# Reading a Ribosomal Protein Surface, One Substitution at a Time

The target is uL23, a protein of the large ribosomal subunit, here from the Microgenomates group. The binder is an antibody Fv: a heavy chain, marked H:, and a light chain, marked L:. Residues are numbered sequentially along each chain shown, so the numbers may differ from standard antibody schemes.

Target sequence: MKHVVFKPRISEKSLDLASTGWYTFVVGNNARKEEITKAVNDLYGVTVTDVRTANVVGKERRVGKNRKVLRKSDWKKAFVRLSKGQKIDAFEVTSEGEKKT

Starting design, heavy and light variable domains: VH: EVQLVESGPSLVKPSQTLSLTCSVTGDSVKSSLWNWIRKFPGNKLEFMGYIFPKGYAFYKPSLKSRISITRDTSKNQYFLQLNSVTAEDTATYYCARVLQIPDEYEEYMDYWGQGTSVTVSS VL: DIQMTQTTSSLSASLGDGITISCRASQDILSFVNWYQQKPDGTVKLLIYYLDDLQSGVPSRFSGSGSGTDYSLTISNLEQEDIATYFCQQYSYTTSTFGGGTKLEIK

Predicted starting complex, target first:
Amino acid sequence: MKHVVFKPRISEKSLDLASTGWYTFVVGNNARKEEITKAVNDLYGVTVTDVRTANVVGKERRVGKNRKVLRKSDWKKAFVRLSKGQKIDAFEVTSEGEKKT
Amino acid sequence: EVQLVESGPSLVKPSQTLSLTCSVTGDSVKSSLWNWIRKFPGNKLEFMGYIFPKGYAFYKPSLKSRISITRDTSKNQYFLQLNSVTAEDTATYYCARVLQIPDEYEEYMDYWGQGTSVTVSS
Amino acid sequence: DIQMTQTTSSLSASLGDGITISCRASQDILSFVNWYQQKPDGTVKLLIYYLDDLQSGVPSRFSGSGSGTDYSLTISNLEQEDIATYFCQQYSYTTSTFGGGTKLEIK
Repeated sequence: MKHVVFKPRISEKSLDLASTGWYTFVVGNNARKEEITKAVNDLYGVTVTDVRTANVVGKERRVGKNRKVLRKSDWKKAFVRLSKGQKIDAFEVTSEGEKKT
Repeated sequence: EVQLVESGPSLVKPSQTLSLTCSVTGDSVKSSLWNWIRKFPGNKLEFMGYIFPKGYAFYKPSLKSRISITRDTSKNQYFLQLNSVTAEDTATYYCARVLQIPDEYEEYMDYWGQGTSVTVSS
Repeated sequence: DIQMTQTTSSLSASLGDGITISCRASQDILSFVNWYQQKPDGTVKLLIYYLDDLQSGVPSRFSGSGSGTDYSLTISNLEQEDIATYFCQQYSYTTSTFGGGTKLEIK
């Protein structure tokens, strides 16, 4: 499958989800859950146990003298859950109170 | 209007810790996403890490073992510490506000400090 | 990490000209590209975010374009205040990366 998983997405929301075992990715618009599972398993050496997706509507703007609407490409987010004890290091963070005791 | 001002030493000796402060006005350090960026001689820019509104810090992997980004919300400041510096850490250091729109996948730095030049030399 | 390459480190142009600054990514960055301007005094400003959206207060003579691995900033009707170094930035991955900059000078 070409370009099924494009990148991990780091945001405050995705980091909160990672603490509960859900990892967020940008995926191809036509990516199916089975394709996403395989791609993440292969890319990170993990076992994906659940996949959820959400479409993100591309941003619109008006251009030119005719005020035509130009719409940027739609996106798809994937939320993947891993087997217990597995992590994806790209989502690793440090809490604010880490400095010491 | 949001303003950011970097402060700290301009010269640090090798093996010491580089400590910088970003003082913020016009926005709350607690409510936004903030980062540190450095510019090496030769114009190479490098993202170093962020601190999020909830206080999580995320670091560039190559720096993770020696970097710390923290904040003091009562003073409206956030900080960079970089341990065990070498001459390769000589750069101009910038603080910046990051705007991130998760549902639209927009992420950019809309306000930057003026930068502070740091030399690591014996 | 994704490498961003601005192969032209310096450009010279005349007032009123148009120029194009190129930026190439080592892999597809899905149009997740921003452009920044650094003036000679060191001041850095965001020009364009998310491929082609102009930041508030940026003149419409600035525009962004591209797809896949190849992206461009175009400045038309050059003015004296456009003397600066221009950086592209990708933010498609967890670690954002920047191009090496293109310095614009007036002949």

Nothing here was tested at the bench; the structures and every effect on binding are a model's predictions.

How does the starting design sit? In the modelled complex, CDR-H2 lies along a target helix and a nearby loop. H:Phe52 packs against target Ser11, Glu12 and Leu15, while H:Tyr56 packs on Leu15, Asp16 and Val93 and hydrogen-bonds to Asp16. CDR-H3 reaches a strand region rich in positive charge, where H:Asp103 forms a salt bridge with target Lys77 and H:Glu106 another with Lys59. The light chain covers the neighbouring edge: L:Leu30 packs on target Phe6, L:Phe32 on Lys7 and Trp75, and L:Asp52 and L:Asp53 face Lys72 and its basic neighbours.

This design is the first running best. Each step alters the running best, and a variant replaces it only if it is predicted to bind better.

## Step 1: H:D103F and L:S92E

Do H:D103F in CDR-H3 and L:S92E in CDR-L3 together raise binding?

Prediction: they don't; they lower it, and the running best stays as it was.

H:Asp103 holds target Lys77 in a salt bridge. H:Phe103 packs on Lys13 instead, and L:Glu92 packs on Lys7, which L:Ser92 only grazed. The salt bridge from L:Asp53 to Lys72 also disappears. A likely reason for the loss is that phenylalanine has no charge to offer Lys77, though the light-chain substitution may contribute.

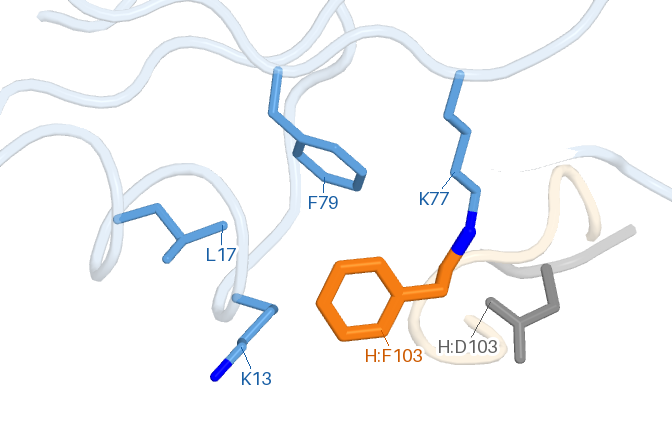
Close-up of H:D103F with target Lys13, Leu17, Lys77 and Phe79; the old side chain is gray, the new one orange and the target's residues blue. Each close-up shows one of several predicted models, with close polar atoms joined by dashes; the discussion ignores those that don't recur across predictions.

## Step 2: H:F52I and H:D103F

What is the net effect on binding when the running best takes H:F52I in CDR-H2 and H:D103F in CDR-H3?

Prediction: a large net loss. The pair is not carried forward.

Before the change, H:Phe52 packs on target Ser11, Glu12 and Leu15, and H:Asp103 pairs with Lys77. Afterward, the model cannot settle on a reliable placement, so no new contacts can be read. Isoleucine is smaller than phenylalanine and may fill the site less well, but the lost charge at 103 is an equally open explanation.

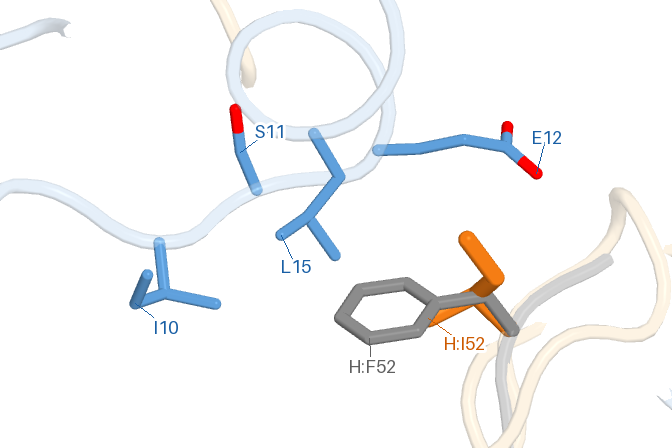
Close-up of H:F52I, laid onto the earlier design's pose, with target Ile10, Ser11, Glu12 and Leu15.

## Step 3: H:F52T and L:Y50I

Could H:F52T in CDR-H2 and L:Y50I in CDR-L2 cost the binder some of its grip on the target?

Prediction: yes, the grip loosens greatly, and the running best is unchanged.

H:Phe52 is the side chain resting on Ser11, Glu12 and Leu15. L:Tyr50 packs on target Lys72 and hydrogen-bonds to it through its own backbone. The variant's placement is too uncertain to show what replaces these contacts. Threonine is small and partly polar, so it probably covers less of the greasy surface at Leu15; the share owed to L:Y50I is unknown.

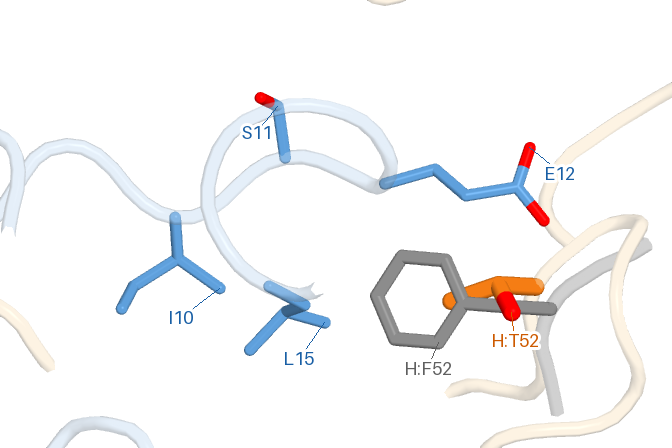
Close-up of H:F52T with target Ile10, Ser11, Glu12 and Leu15.

## Step 4: H:F58I, H:Q100L and L:S92D

Does combining H:F58I in CDR-H2, H:Q100L in CDR-H3 and L:S92D in CDR-L3 raise binding?

Prediction: it doesn't; it lowers it. The earlier design remains the running best.

H:Ile58 keeps the packing on target Val93 and adds Leu15. H:Gln100 had packed on Ser11 and hydrogen-bonded to the backbone of Ile10; H:Leu100 keeps only the packing. L:Asp92 now packs on Lys7, and L:Tyr93 shifts its packing from Lys7 to Ile10. The missing hydrogen bond may explain the loss, since leucine's side chain cannot form one, but three substitutions arrived together.

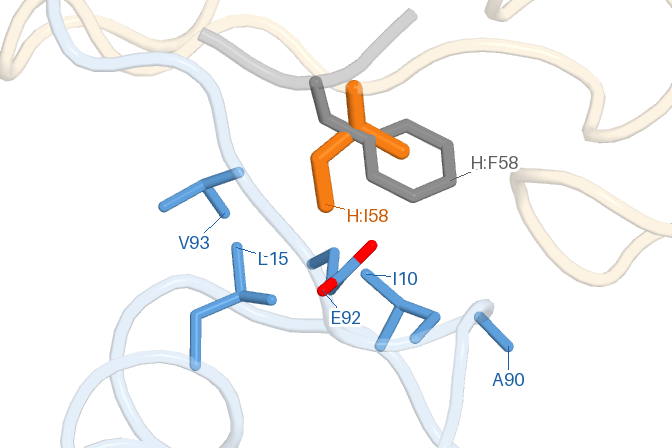
Close-up of H:F58I with target Ile10, Leu15, Ala90, Glu92 and Val93.

## Step 5: H:P53N, H:E106W and L:Y49Q

What is the net effect on binding when the running best is altered to carry H:P53N, H:E106W and L:Y49Q?

Prediction: a net loss in binding, so none of the three is kept.

In CDR-H2, H:Asn53 still packs on target Glu12 and adds a hydrogen bond from its backbone. In CDR-H3, H:Glu106 gives up its salt bridge with Lys59, and H:Trp106 packs on that lysine instead. L:Gln49, in the framework, stays as marginal as L:Tyr49 was. Salt bridges from L:Asp52 and L:Asp53 to Lys72 also vanish. The weaker charge pairing beside these lysines is a plausible cause.

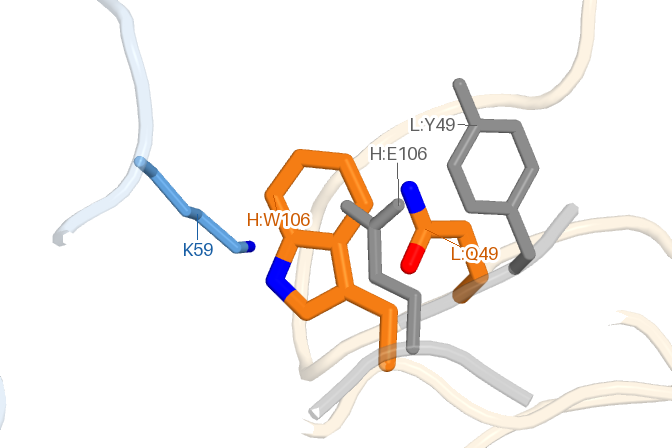
Close-up of H:E106W and L:Y49Q with target Lys59.

## Step 6: H:P102E and L:L30Y

Could H:P102E in CDR-H3 and L:L30Y in CDR-L1 cost the binder some of its grip?

Prediction: no, the grip tightens. This variant becomes the running best.

H:Pro102 had only grazed target Arg9 and Lys77. H:Glu102 forms a salt bridge with Lys77, hydrogen-bonds to Ser11, packs on Lys13 and makes a backbone hydrogen bond to Arg9. L:Tyr30 packs on Phe6, as L:Leu30 did. The added negative charge among basic residues probably helps, although the contribution of L:L30Y was not separated.

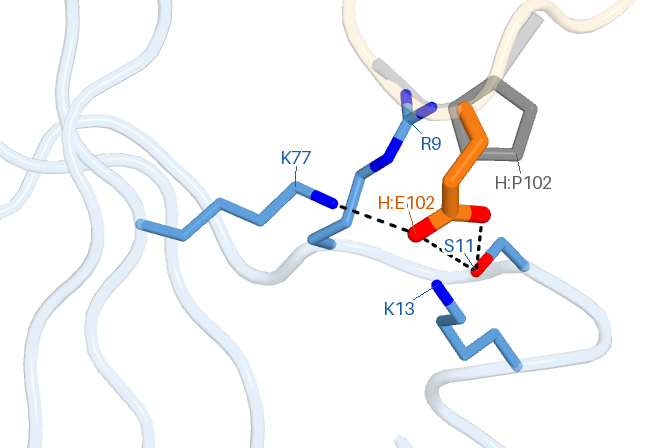
Close-up of H:P102E with target Arg9, Ser11, Lys13 and Lys77.

## Step 7: H:Y56F and L:S92Y

Do H:Y56F in CDR-H2 and L:S92Y in CDR-L3 raise binding?

Prediction: they don't; they lower it, leaving the running best in place.

H:Tyr56 packs on target Glu12, Leu15, Asp16 and Val93 and hydrogen-bonds to Asp16. H:Phe56 is left with only light contact around that site. L:Tyr92, meanwhile, gains packing on Phe6 and a hydrogen bond to its backbone. Phenylalanine lacks tyrosine's hydroxyl, so the lost bond to Asp16 may be what hurts, even with the light chain's gains.

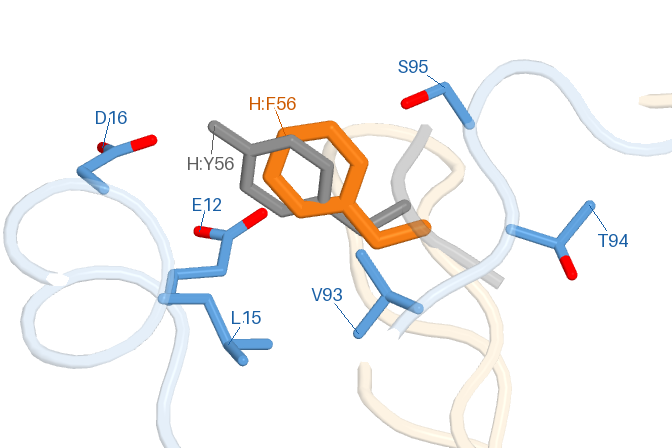
Close-up of H:Y56F with target Glu12, Leu15, Asp16, Val93, Thr94 and Ser95.

## Step 8: H:F58I and L:Y30I

What is the net effect on binding when the running best receives H:F58I in CDR-H2 and L:Y30I in CDR-L1?

Prediction: no net effect. With no gain, the variant is set aside.

H:Ile58 keeps the contact with target Val93 and adds packing on Leu15. L:Ile30 still rests on Phe6, while L:Thr94 loses its packing on Ile10. Both substitutions swap one nonpolar or aromatic surface for another, which may be why the total barely moves.

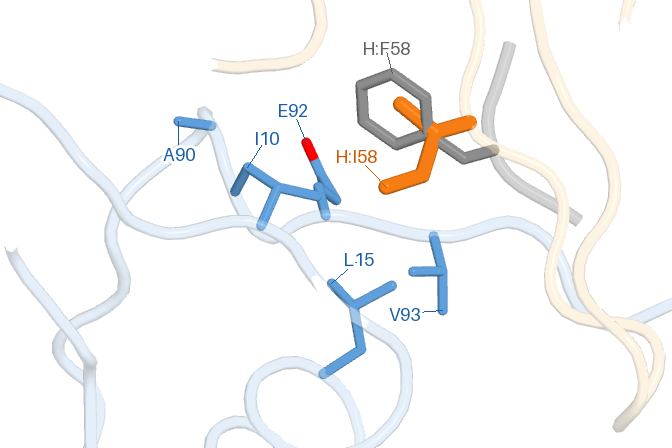
Close-up of H:F58I with target Ile10, Leu15, Ala90, Glu92 and Val93.

## Step 9: H:Y56G, H:D103T and L:Y49R

Could H:Y56G, H:D103T and L:Y49R together cost the binder some of its grip?

Prediction: yes, the grip loosens, and the running best does not change.

H:Gly56 retains only slight contact near target Thr94 and Ser95, losing the packing and the hydrogen bond to Asp16. H:Thr103 has no salt bridge with Lys77. L:Arg49 places positive charge close to Lys59, which is also positive. A new hydrogen bond from H:Tyr105 to Lys7 does not offset this. Glycine has no side chain to fill the site, a likely part of the loss, but the other two substitutions may matter as well.

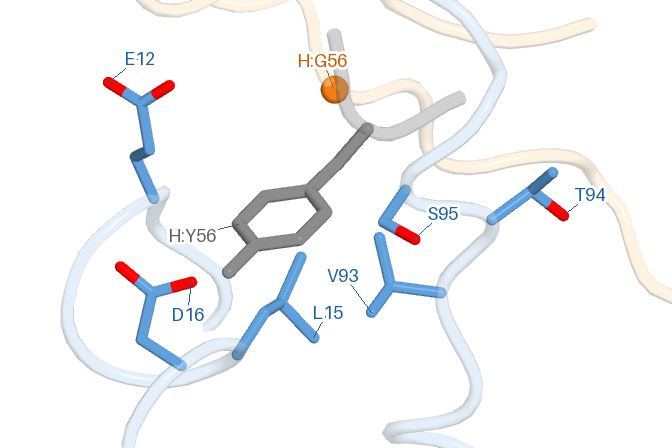
Close-up of H:Y56G with target Glu12, Leu15, Asp16, Val93, Thr94 and Ser95.

## Step 10: H:D103E and L:T95P

Do H:D103E in CDR-H3 and L:T95P in CDR-L3 raise binding?

Prediction: they don't; they lower it. The running best is retained.

H:Asp103 pairs with target Lys77, whereas H:Glu103 is modelled merely near Val56. L:95 has no lasting target contact with either residue. Backbone hydrogen bonds from H:Ile101 and H:Glu102 to Arg9 are lost, while the light chain gains contacts with Phe6, Lys7 and Lys59. Glutamate keeps the negative charge, so charge alone does not explain the result, and the contacts do not show which substitution is responsible.

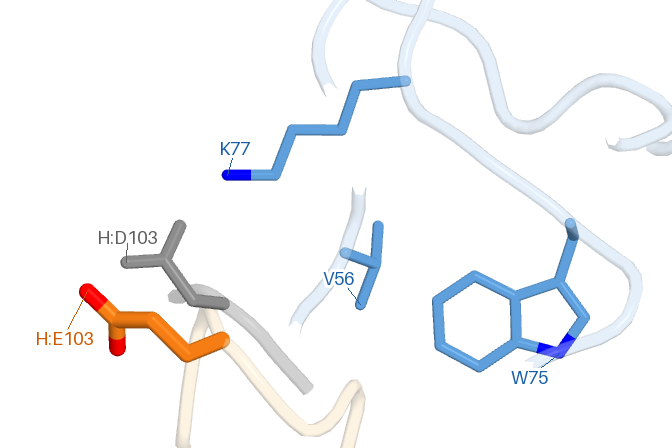
Close-up of H:D103E with target Val56, Trp75 and Lys77.

## Step 11: H:A57I and H:D103E

What is the net effect on binding when the running best is altered with H:A57I in CDR-H2 and H:D103E in CDR-H3?

Prediction: a net gain in binding. Both substitutions enter the running best.

H:Ile57 preserves the backbone-to-backbone hydrogen bond with target Thr94 and adds side-chain packing there. H:Glu103 sits near Arg9, Val56 and Trp75 without the former salt bridge to Lys77. H:Ile67, in the framework, gains a backbone hydrogen bond to Lys100. Isoleucine's larger nonpolar side chain may account for the gain, but the pair was judged together.

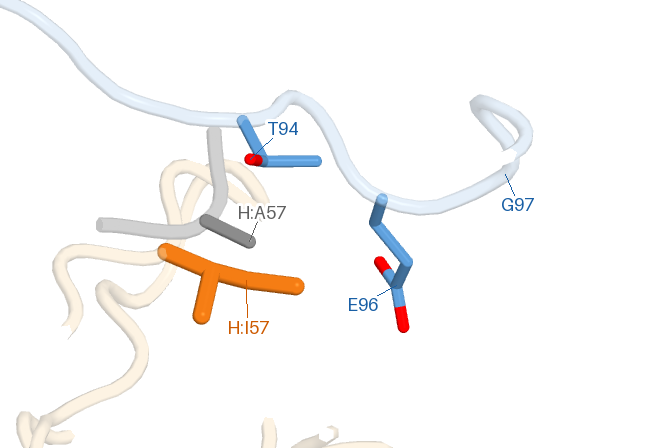
Close-up of H:A57I with target Thr94, Glu96 and Gly97.

## Step 12: H:Y56L, L:D52Y and L:D53G

Could H:Y56L in CDR-H2, with L:D52Y and L:D53G in CDR-L2, cost the binder some of its grip?

Prediction: yes, the grip loosens. The design from Step 11 stays the running best.

H:Leu56 packs on target Leu15 but loses the rest of tyrosine's contacts, including the hydrogen bond to Asp16. L:Asp52 and L:Asp53 had faced Lys72, with L:Asp53 also reaching Lys59; their replacements only skim Val63. Leucine cannot replace tyrosine's hydrogen bond, a probable contributor, while the effect of removing two acids remains entangled with it.

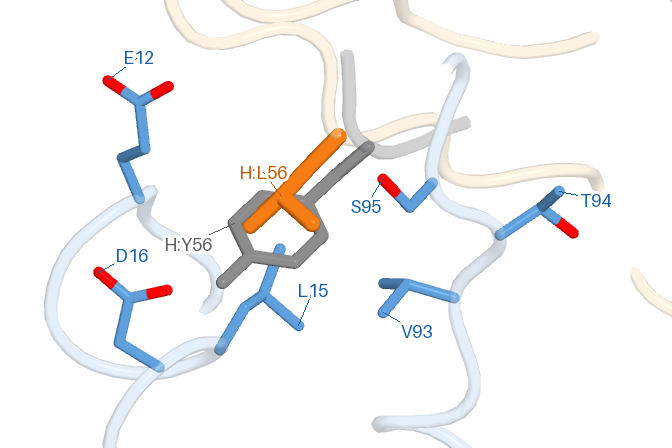
Close-up of H:Y56L with target Glu12, Leu15, Asp16, Val93, Thr94 and Ser95.

## Step 13: L:D53Q and L:Y93D

Do L:D53Q in CDR-L2 and L:Y93D in CDR-L3 raise binding?

Prediction: they don't; binding is flat, and the running best is kept.

L:Asp53 forms salt bridges with target Lys59 and Lys72, but L:Gln53 only brushes Arg61 and Arg62. L:Tyr93 had touched Phe6 and Lys7 lightly, and L:Asp93 makes no lasting contact. The salt bridge from L:Asp52 to Lys72 goes too. The contacts do not explain why so many losses leave the prediction level.

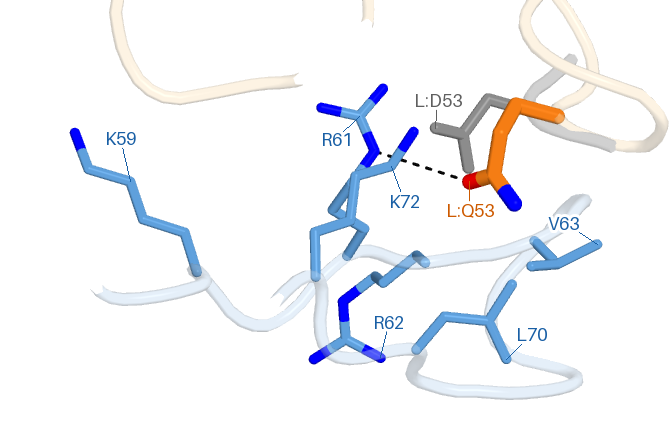
Close-up of L:D53Q with target Lys59, Arg61, Arg62, Val63, Leu70 and Lys72.

## Step 14: H:F52H and H:I101Y

What is the net effect on binding when the running best acquires H:F52H in CDR-H2 and H:I101Y in CDR-H3?

Prediction: a large net loss, so neither is carried forward.

H:Phe52 packs on target Ser11, Glu12 and Leu15; H:His52 keeps no steady contact. H:Ile101 was already marginal near Arg9, and H:Tyr101 has no lasting contact either. H:Lys54 also trades its salt bridge with Asp16 for one with Glu12. Histidine is more polar than phenylalanine and may suit the site by Leu15 poorly, though H:I101Y could share the blame.

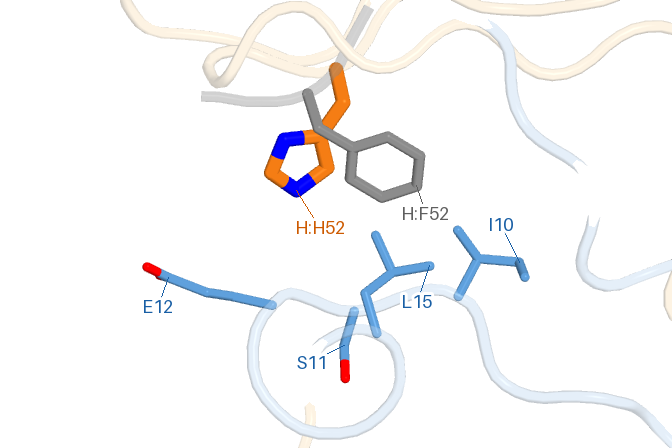
Close-up of H:F52H with target Ile10, Ser11, Glu12 and Leu15.

## Step 15: H:I57A and L:S92F

Could H:I57A in CDR-H2 and L:S92F in CDR-L3 cost the binder some of its grip?

Prediction: yes, the grip loosens, and the running best keeps H:Ile57 and L:Ser92.

H:Ala57 retains the backbone pairing with target Thr94 but not the side-chain packing. L:Phe92 gains packing on Phe6 and Lys7, plus a backbone hydrogen bond to Lys7. Elsewhere, H:Ile67 and H:Glu102 lose backbone hydrogen bonds. Alanine's smaller side chain offers less surface to Thr94, a possible reason for the loss.

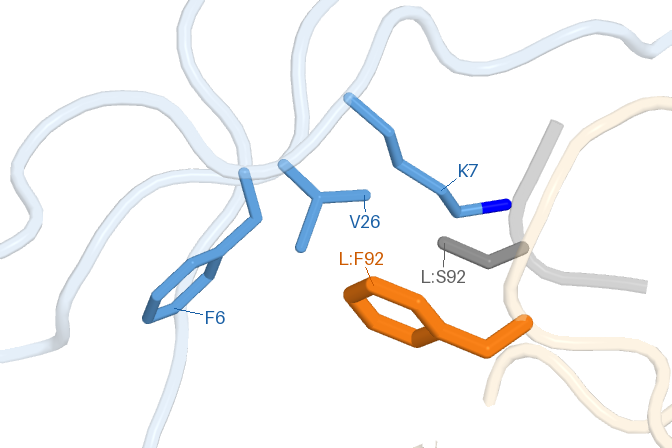
Close-up of L:S92F with target Phe6, Lys7 and Val26.

## Step 16: H:Y56S and L:Y30V

Do H:Y56S in CDR-H2 and L:Y30V in CDR-L1 raise binding?

Prediction: they don't; they lower it. The running best stands.

H:Ser56 still packs on target Val93 but loses Glu12, Leu15 and Asp16, along with the hydrogen bond to Asp16. L:Val30 keeps its place against Phe6. Serine is polar but much smaller than tyrosine, so the lost reach across the helix probably matters, with L:Y30V a less clear influence.

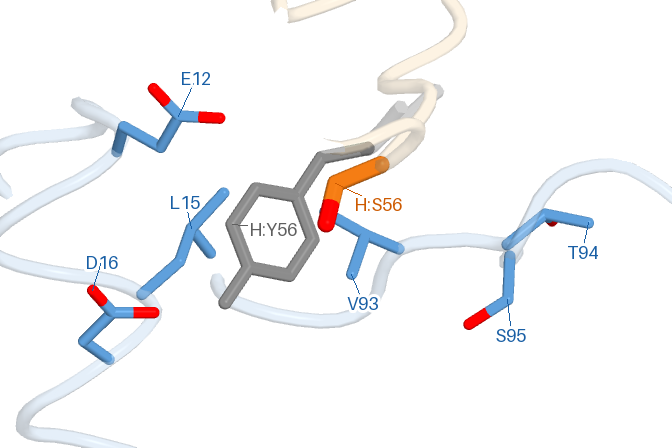
Close-up of H:Y56S with target Glu12, Leu15, Asp16, Val93, Thr94 and Ser95.

## Step 17: H:F52M, H:F58I and H:Y105L

What is the net effect on binding when the running best is altered by H:F52M and H:F58I in CDR-H2 and H:Y105L in CDR-H3?

Prediction: a net gain in binding, and the variant becomes the running best.

H:Met52 packs on the same target residues as H:Phe52: Ser11, Glu12 and Leu15. H:Ile58 keeps Val93 and adds Ile10, while H:Leu105 keeps Val26 and Trp75. All three new side chains are nonpolar and preserve the existing packing, which may favor the gain; their separate shares are unknown.

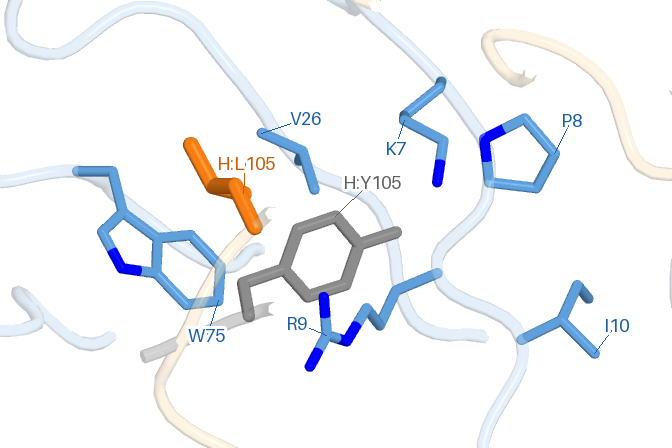
Close-up of H:Y105L with target Lys7, Pro8, Arg9, Ile10, Val26 and Trp75.

## The overall best

The variant from Step 17 is the overall best, predicted to bind far better than the starting design. It carries H:F52M, H:A57I, H:F58I, H:P102E, H:D103E, H:Y105L and L:L30Y.

Final design, heavy and light variable domains: VH: EVQLVESGPSLVKPSQTLSLTCSVTGDSVKSSLWNWIRKFPGNKLEFMGYIMPKGYIIYKPSLKSRISITRDTSKNQYFLQLNSVTAEDTATYYCARVLQIEEELEEYMDYWGQGTSVTVSS VL: DIQMTQTTSSLSASLGDGITISCRASQDIYSFVNWYQQKPDGTVKLLIYYLDDLQSGVPSRFSGSGSGTDYSLTISNLEQEDIATYFCQQYSYTTSTFGGGTKLEIK

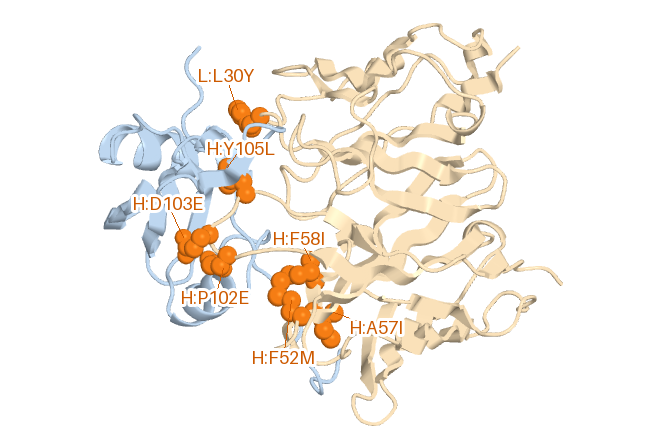
The whole final complex, with the target pale blue, the binder pale orange and the side chains that differ from the start shown as orange spheres.

## What this target wants from a binder

The predictions favor a CDR-H2 that covers the helix at Glu12, Leu15 and Asp16. Position H:52 calls for a sizable nonpolar side chain: phenylalanine and methionine keep the packing, while isoleucine, threonine and histidine all appear in variants with large predicted losses. H:56 favors tyrosine, which combines broad packing with a hydrogen bond to Asp16. Phenylalanine, glycine, leucine and serine there all accompany losses, though never alone. Isoleucine looks useful at H:57 and acceptable at H:58, where its results vary with its partners.

CDR-H3 should bring negative charge to the basic patch. Glutamate at H:102 is part of a predicted gain, and in the final model both H:Glu102 and H:Glu103 pair with Lys77. An acid at H:103 seems sensible, since phenylalanine and threonine appear only in losing combinations, yet glutamate there has both lost and gained. Keeping H:Glu106 is the cautious choice near Lys59 and Lys72, and leucine serves at H:105 against Val26 and Trp75.

On the light chain, L:30 needs a side chain that packs on Phe6; tyrosine belongs to the best design, but the evidence for it over isoleucine is thin. Serine at L:92 is the safer choice, because acidic and aromatic replacements came only with losses, even when they added contacts. Acids at L:52 and L:53 suit the nearby lysines, but the flat result in Step 13 warns against treating every salt bridge as essential. Above all, the predictions advise against shrinking H:56, placing small or polar side chains at H:52, or adding positive charge beside Lys59.